# Minibinder variants against a Pseudomonadota glutaredoxin

Target glutaredoxin: MAKITIYTTMFCPYCIRAKKLLKSKGQEFEEIDIGEHPRERAVMMEKAGGARTVPQIFIGDRHVGGCDDLYALERAGKLDPLLA

Starting minibinder: GNIDSEADVLRAIRKVYRFLRRNGDSEEEMVRALKRRAGDKVTRDDVRSLVRGVRHIQRMLDRGERDEVFREFLRRARRLLRKFRDVIDDLDDD

Modelled complex:
């Protein structure tokens, strides 16, 4: 089972929406708040190919991207295979 | 004052927002002003979170948005505002 990591901040509408989708799929995930853990912003950016915004979502070693990217996978029927 | 009910949260948000508007035009100015007022009782990260939260919530109020995100932001704001209780009590209350 692949580990899911989502990088967030406290007041982030897209973060809430991304987590809602993952929860609707019955998924547990590790949430890393980069406002509370500033060093984690640099880690996020390194793993996300320089992306600076939240959310950033990882399924295993795969960088999915942000909220729009996660929902695009869902609309295309491609999210469930990644979560299996 | 207690910050328990939604009305308490909104009243506290209004007080903080009024302070921020009077003391800054940018996020960084607002953060500096509130941090100076709050002293060592709260971290700069908490101050920045509150400034951002209050501004987000005020924008939603202005637009009449009352969805799930708004309700979640109010819950998070309530927890954060409790760290600022003494500061908020000392702000202009009217």
């Amino acid at each position: 089972m692949a580990k899911i990591t989502i990088y967030t901040t406290m007041f982030c509408p897209y973060c809430i929406r991304a987590k809602k989708l993952l929860k609707s799929k019955g998924q547990e995930f590790e949430e890393i708040d980069i406002g509370e853990h500033p060093r984690e912003r640099a880690v996020m950016m390194e793993k996300a190919g320089g992306a600076r915004t939240v959310p950033q979502i990882f399924i295993g070693d795969r960088h999915v991207g942000g909220c729009d990217d996660l929902y695009a996978l869902e609309r295309a029927g491609k999210l469930d295979p990644l979560l299996a | 004052g207690n910050i328990d009910s939604e009305a308490d949260v909104l009243r506290a948000i209004r007080k903080v927002y009024r302070f921020l508007r009077r003391n800054g035009d940018s996020e960084e100015e607002m953060v500096r002003a509130l941090k100076r007022r709050a002293g060592d009782k709260v971290t700069r990260d908490d101050v920045r979170s509150l400034v951002r939260g209050v501004r987000h919530i005020q924008r939603m109020l202005d637009r009449g948005e009352r969805d799930e995100v708004f309700r979640e932001f109010l819950r998070r704001a309530r927890r954060l505002l409790r760290k600022f209780r003494d500061v908020i009590d000392d702000l202009d209350d009217d």

All structures and binding effects described here were computed, and would need to be confirmed by experiment.

## E68N+F73Y+A77G

This variant severely underperformed the starting design in silico and could not be placed reliably on the target. All three changes lay in binder helix 4, where Glu68 had formed a salt bridge with target Lys20, Phe73 had covered target Phe11, Cys12, Pro13 and Ile16, and Ala77 had met Phe11. Glycine may also have destabilized the helix.

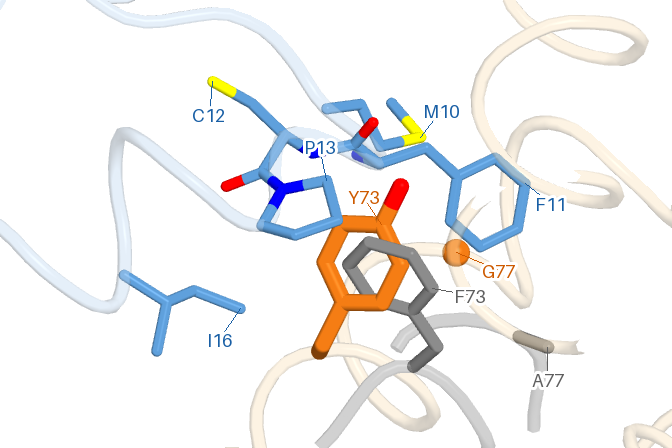
F73Y and A77G near target Phe11, Pro13 and Ile16, with old side chains gray, new ones orange and target residues blue. Here and below, any dashes link polar atoms that lie close in one sampled model; a bond that most other predictions lack is treated as absent in the text.

## E68K+E72R

The modelled interaction became much weaker, with no dependable pose. Binder Glu68 had paired with target Lys20, and Glu72 had rested on target Ile16. Two new positive charges may have been repelled by this lysine-rich target helix.

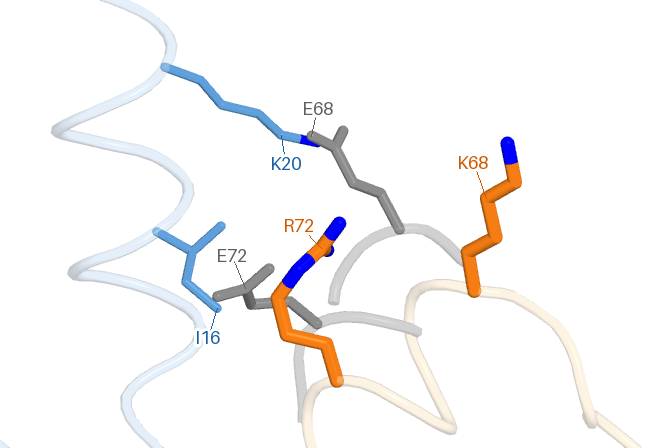
E72R and E68K near target Ile16 and Lys20.

## E68Q+L80V

In silico, this pair fell far below the incumbent, and its placement was uncertain. Glutamine removed the charge facing target Lys20, while valine shortened a helix 4 side chain that had only grazed target Met10 and Phe11.

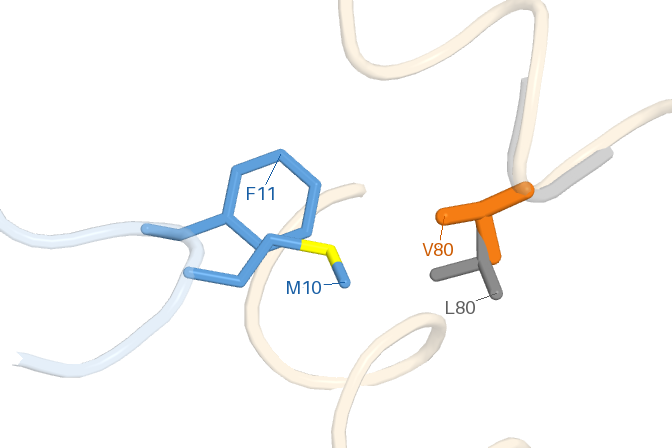
L80V, laid onto the earlier pose, near target Met10 and Phe11.

## S49F+E68D+A77K

These changes greatly weakened the modelled interaction and left no credible pose. Aspartate kept the charge at binder position 68 but shortened its reach. Replacing small Ser49, in helix 3, and Ala77 may have crowded target Phe11.

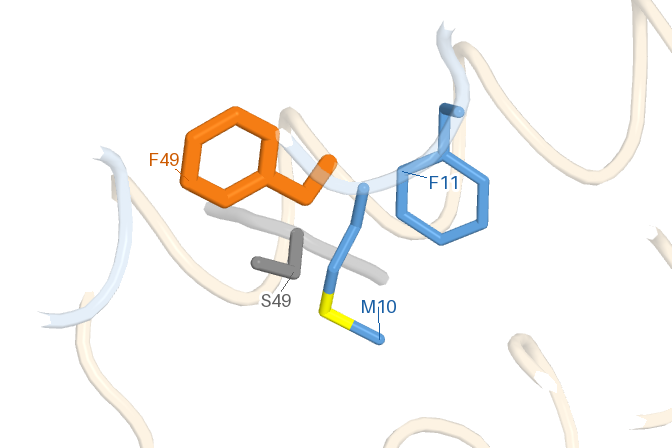
S49F near target Met10 and Phe11.

## F73V+L80Y

The variant underperformed heavily in silico, without a reliable binding arrangement. It removed the binder ring covering target Phe11, Cys12, Pro13 and Ile16 and added one at the periphery, although either change could have been responsible.

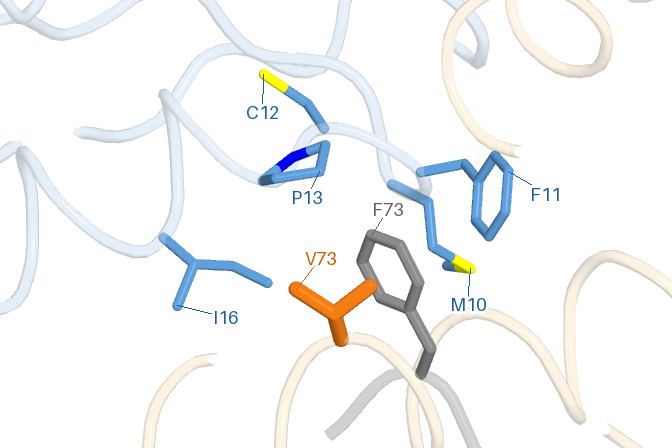
F73V near target Phe11, Cys12, Pro13 and Ile16.

## D45R+R52E

This variant outperformed the starting design in silico and became the incumbent. In binder helix 3, Asp45 had scarcely reached target Gly35 and Pro38, whereas the longer Arg45 packed against Pro38. Glu52 brushed target Phe11, where arginine had made no stable contact. The added reach at position 45 may have helped.

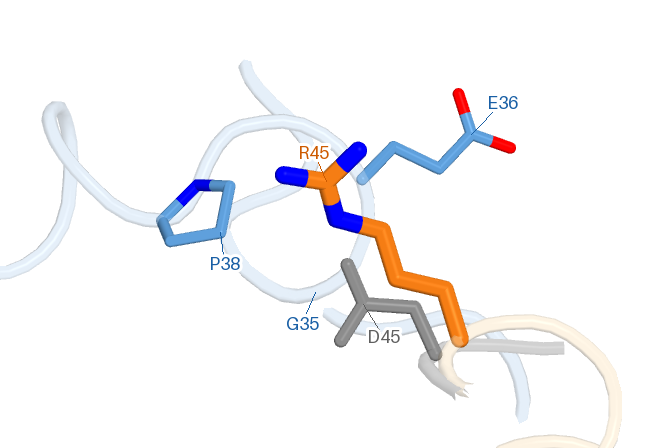
D45R near target Gly35, Glu36 and Pro38.

## R45E+E68R+R76Q

The modelled interaction was essentially unchanged, so the incumbent stayed. Binder Glu45 still met target Pro38, and Gln76 hydrogen-bonded to the backbone of target Phe11 instead of Met10. Arg68 replaced the salt bridge to target Lys20 with like-charge proximity, perhaps offset by removing binder Arg76 from near target Lys19.

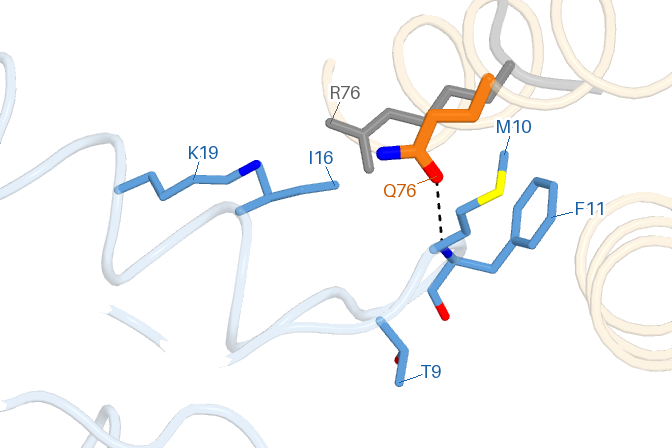
R76Q near target Met10, Phe11 and Lys19.

## V69D+E72V+L80Y

A much weaker modelled interaction followed, with no trustworthy pose. Binder Val69 had packed on target Pro13 and Ile16, beside Glu72 on Ile16. Placing a carboxylate against these nonpolar residues was plausibly costly.

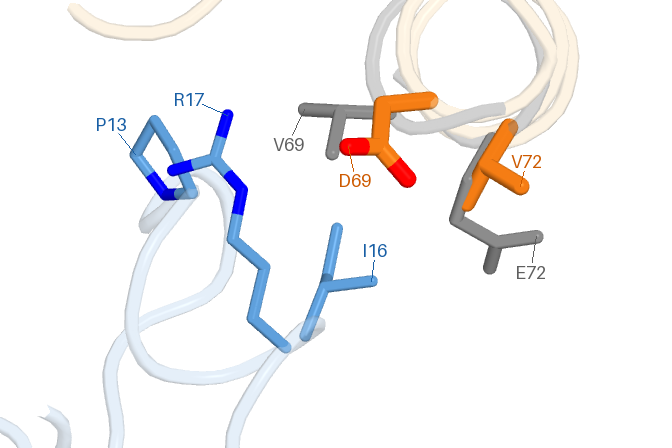
V69D and E72V, laid onto the earlier pose, near target Pro13, Ile16 and Arg17.

## H56Y+V69L+F73V

This combination underperformed by a wide margin in silico, and its position was unresolved. All three original binder residues had touched target Pro13, and His56 in helix 3 had hydrogen-bonded to the target Phe11 backbone. Reshaping them together may have spoiled the fit.

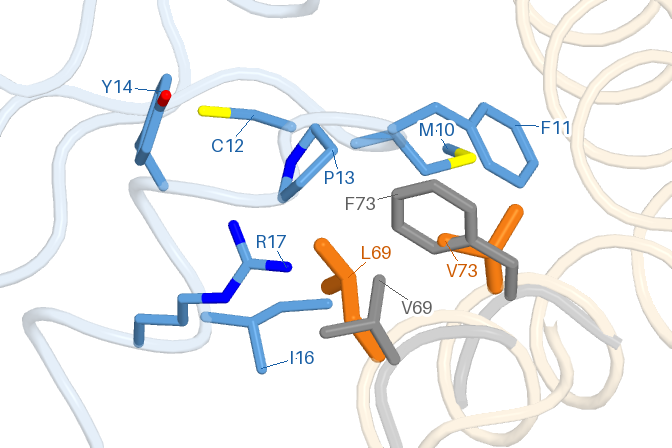
F73V and V69L, laid onto the earlier pose, near target Phe11, Pro13 and Ile16.

## S49W+A77W

The two tryptophans weakened the modelled interaction. Binder Trp49 packed on target Met10 and Phe11, and Trp77 on Phe11, but binder His56 lost its hold on Phe11 and Arg45 left target Pro38. The added bulk apparently displaced existing contacts.

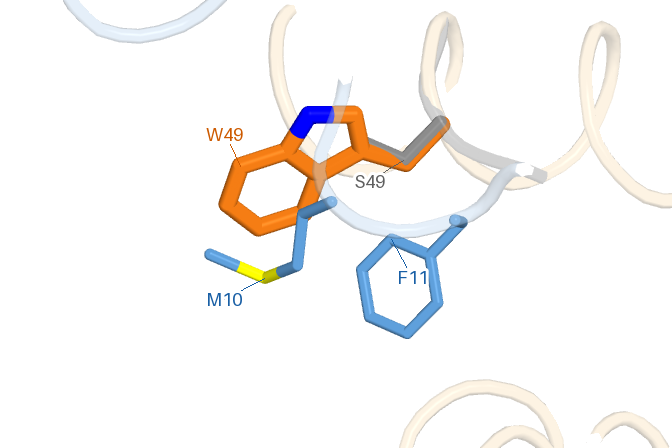
S49W near target Met10 and Phe11, with the old binder laid onto the new pose.

## V69S+F73I

The incumbent outperformed this variant in silico. Binder Ser69 retained its packing and added a hydrogen bond to target Arg17, but Ile73 reached only target Phe11 and Ile16, losing Cys12 and Pro13. The new polar contact perhaps could not compensate for reduced nonpolar coverage.

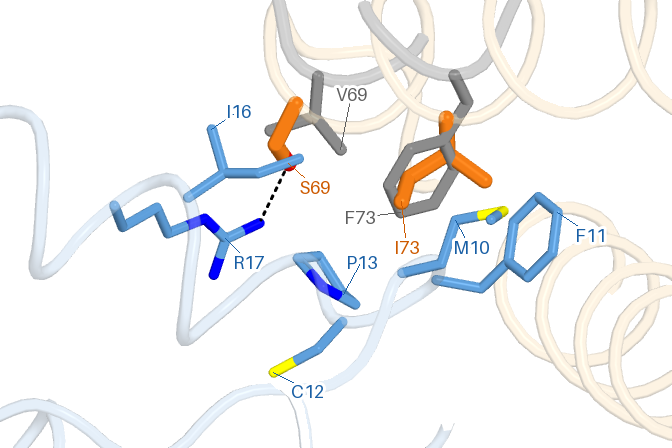
F73I and V69S near target Phe11, Pro13, Ile16 and Arg17.

## S49L+F73V

In silico, this pair performed on a par with the incumbent and was not retained. Binder Val73 only skimmed target Phe11 and Ile16. New binder contacts may have compensated: Leu49 with target Met10, Glu52 with Thr9, and Met60 with Pro13. Phenylalanine was therefore not indispensable at position 73.

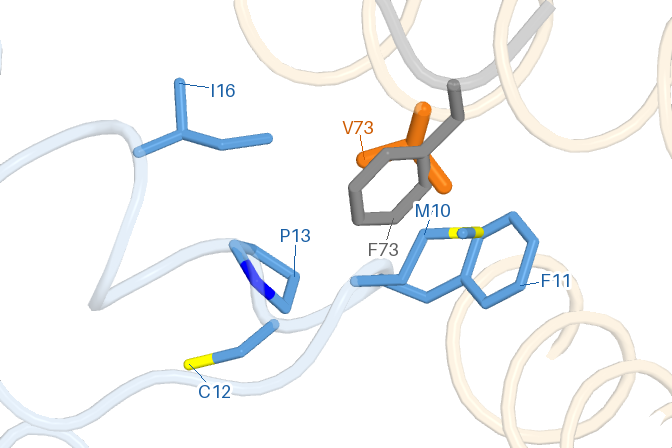
F73V near target Phe11, Pro13 and Ile16.

## E68A+V69W

The modelled interaction weakened sharply, and no convincing pose emerged. Alanine removed the salt bridge to target Lys20, while tryptophan may have been too large for the space binder Val69 had filled against target Pro13 and Ile16.

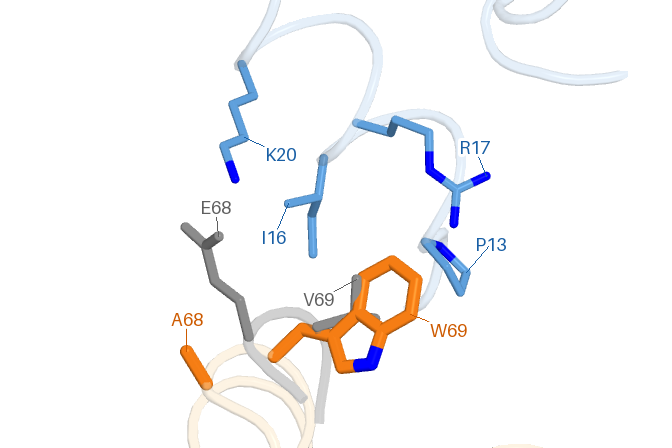
V69W and E68A near target Pro13, Ile16 and Lys20.

## F73Y+R76F

This variant underperformed badly in silico, and the binder shifted. Its Tyr73 exchanged target Cys12 and Ile16 for Tyr14, while Phe76 packed on target Phe11, Pro13 and Ile16. The backbone hydrogen bonds from binder Arg76 and His56 disappeared, suggesting that aromatic packing did not replace their anchoring.

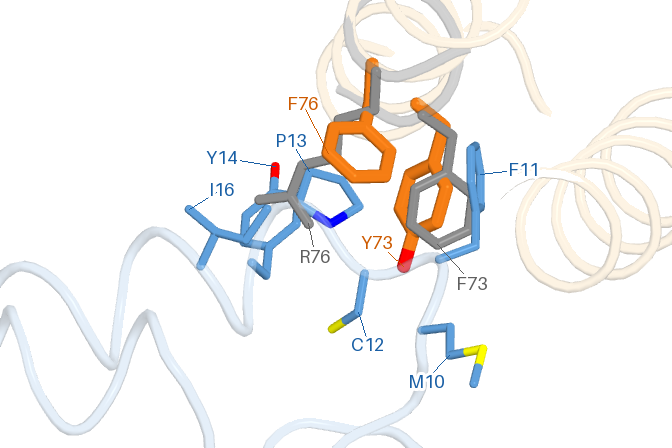
R76F and F73Y near target Phe11, Pro13, Tyr14 and Ile16, with the old binder laid onto the new pose.

## H56S+F73M

The modelled interaction grew stronger, making this variant the incumbent. Binder Met73 kept contact with target Phe11, Pro13 and Ile16, although Ser56 gave up the histidine's hydrogen bond. Binder Glu52 now hydrogen-bonded to target Thr9 and packed on Phe11, and Met60 reached Pro13. Smaller or more flexible side chains may have let helix 3 settle more favorably.

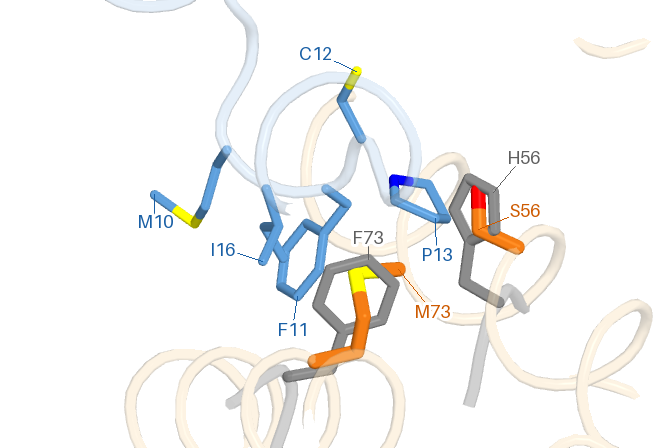
F73M and H56S near target Phe11, Pro13 and Ile16.

## G53A+E72N

These changes underperformed in silico. Binder Ala53, in helix 3, gained packing on target Phe11 while Ala77 lost it, and Asn72 still met target Ile16. With a hydrogen bond and a salt bridge gained elsewhere, the contacts did not explain the decline.

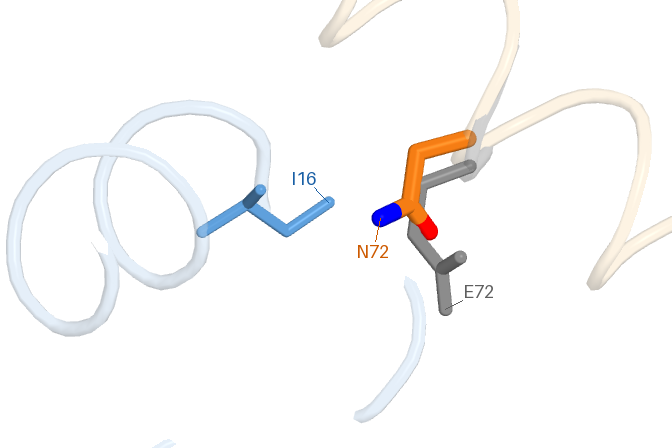
E72N near target Ile16.

## R45Y+E68W+L80E

This variant outperformed the incumbent in silico and replaced it. Binder Tyr45 traded a backbone hydrogen bond to target Gly35 for packing on Met10, Gly35 and Glu36. Glu68 had by then scarcely touched target Lys20, whereas Trp68 lay across Ile16, Arg17 and Lys20, whose long side chains offered nonpolar surface. Binder Glu80 added target Met10 to the leucine's Phe11 contact. Broader coverage probably helped, though no change was isolated.

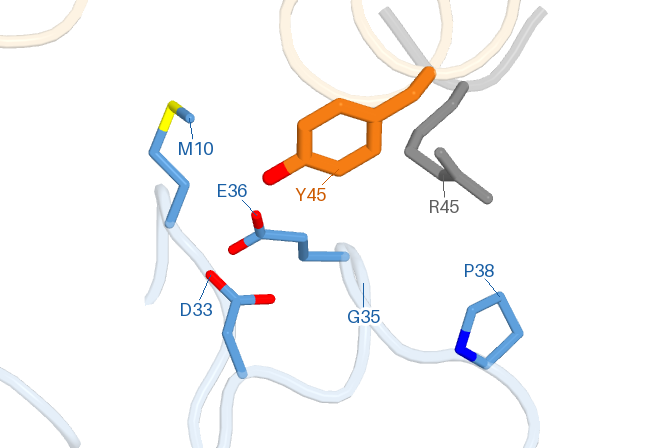
R45Y near target Met10, Gly35 and Glu36.

## E72Y+M73W+A77W

The modelled interaction became far weaker, and the pose moved. The three aromatics retained their predecessors' partners, but binder Glu52 lost target Thr9 and Phe11, and binder Trp68 lost target Ile16. Crowding at the center was a likely cause.

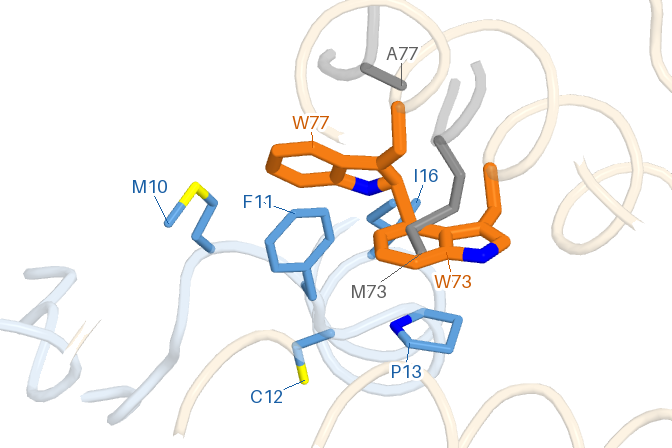
M73W and A77W near target Met10, Phe11, Pro13 and Ile16.

## The resulting design

The best design carried D45Y+R52E+H56S+E68W+F73M+L80E. It far outperformed the starting design in silico, with a confidently predicted interface.

Its sequence: GNIDSEADVLRAIRKVYRFLRRNGDSEEEMVRALKRRAGDKVTRYDVRSLVEGVRSIQRMLDRGERDWVFREMLRRARRELRKFRDVIDDLDDD

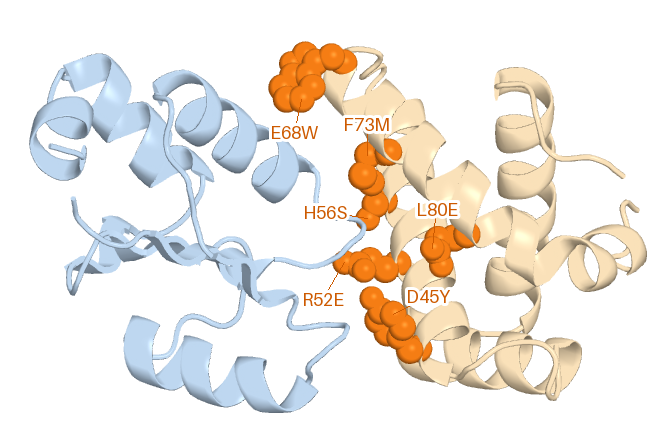
The final complex, with the target pale blue, the binder pale orange and side chains differing from the start as orange spheres.

## What the predictions favored

The predictions favored a close-fitting, moderately sized nonpolar center over target Phe11, Pro13 and Ile16, supplied by binder Met60, Val69, Met73 and Ala77, with small Ser56 nearby. Large aromatics suited the edges, with Tyr45 over target Met10, Gly35 and Glu36, and Trp68 over Ile16, Arg17 and Lys20.

Polar binder residues completed the interface: Glu52 hydrogen-bonded to target Thr9, Arg76 to the Met10 backbone, and loop residue Asp67 paired with Arg17. The long side chains of binder Glu72 and Glu80 packed on target Ile16 and on Met10 and Phe11, respectively. A salt bridge to target Lys20 was dispensable.

Every variant that replaced binder Val69, Glu72 or Ala77, or placed tyrosine or tryptophan at position 73, underperformed in silico. Because changes always came in groups, these were tendencies, but the predictions argued against adding bulk or charge to the nonpolar center.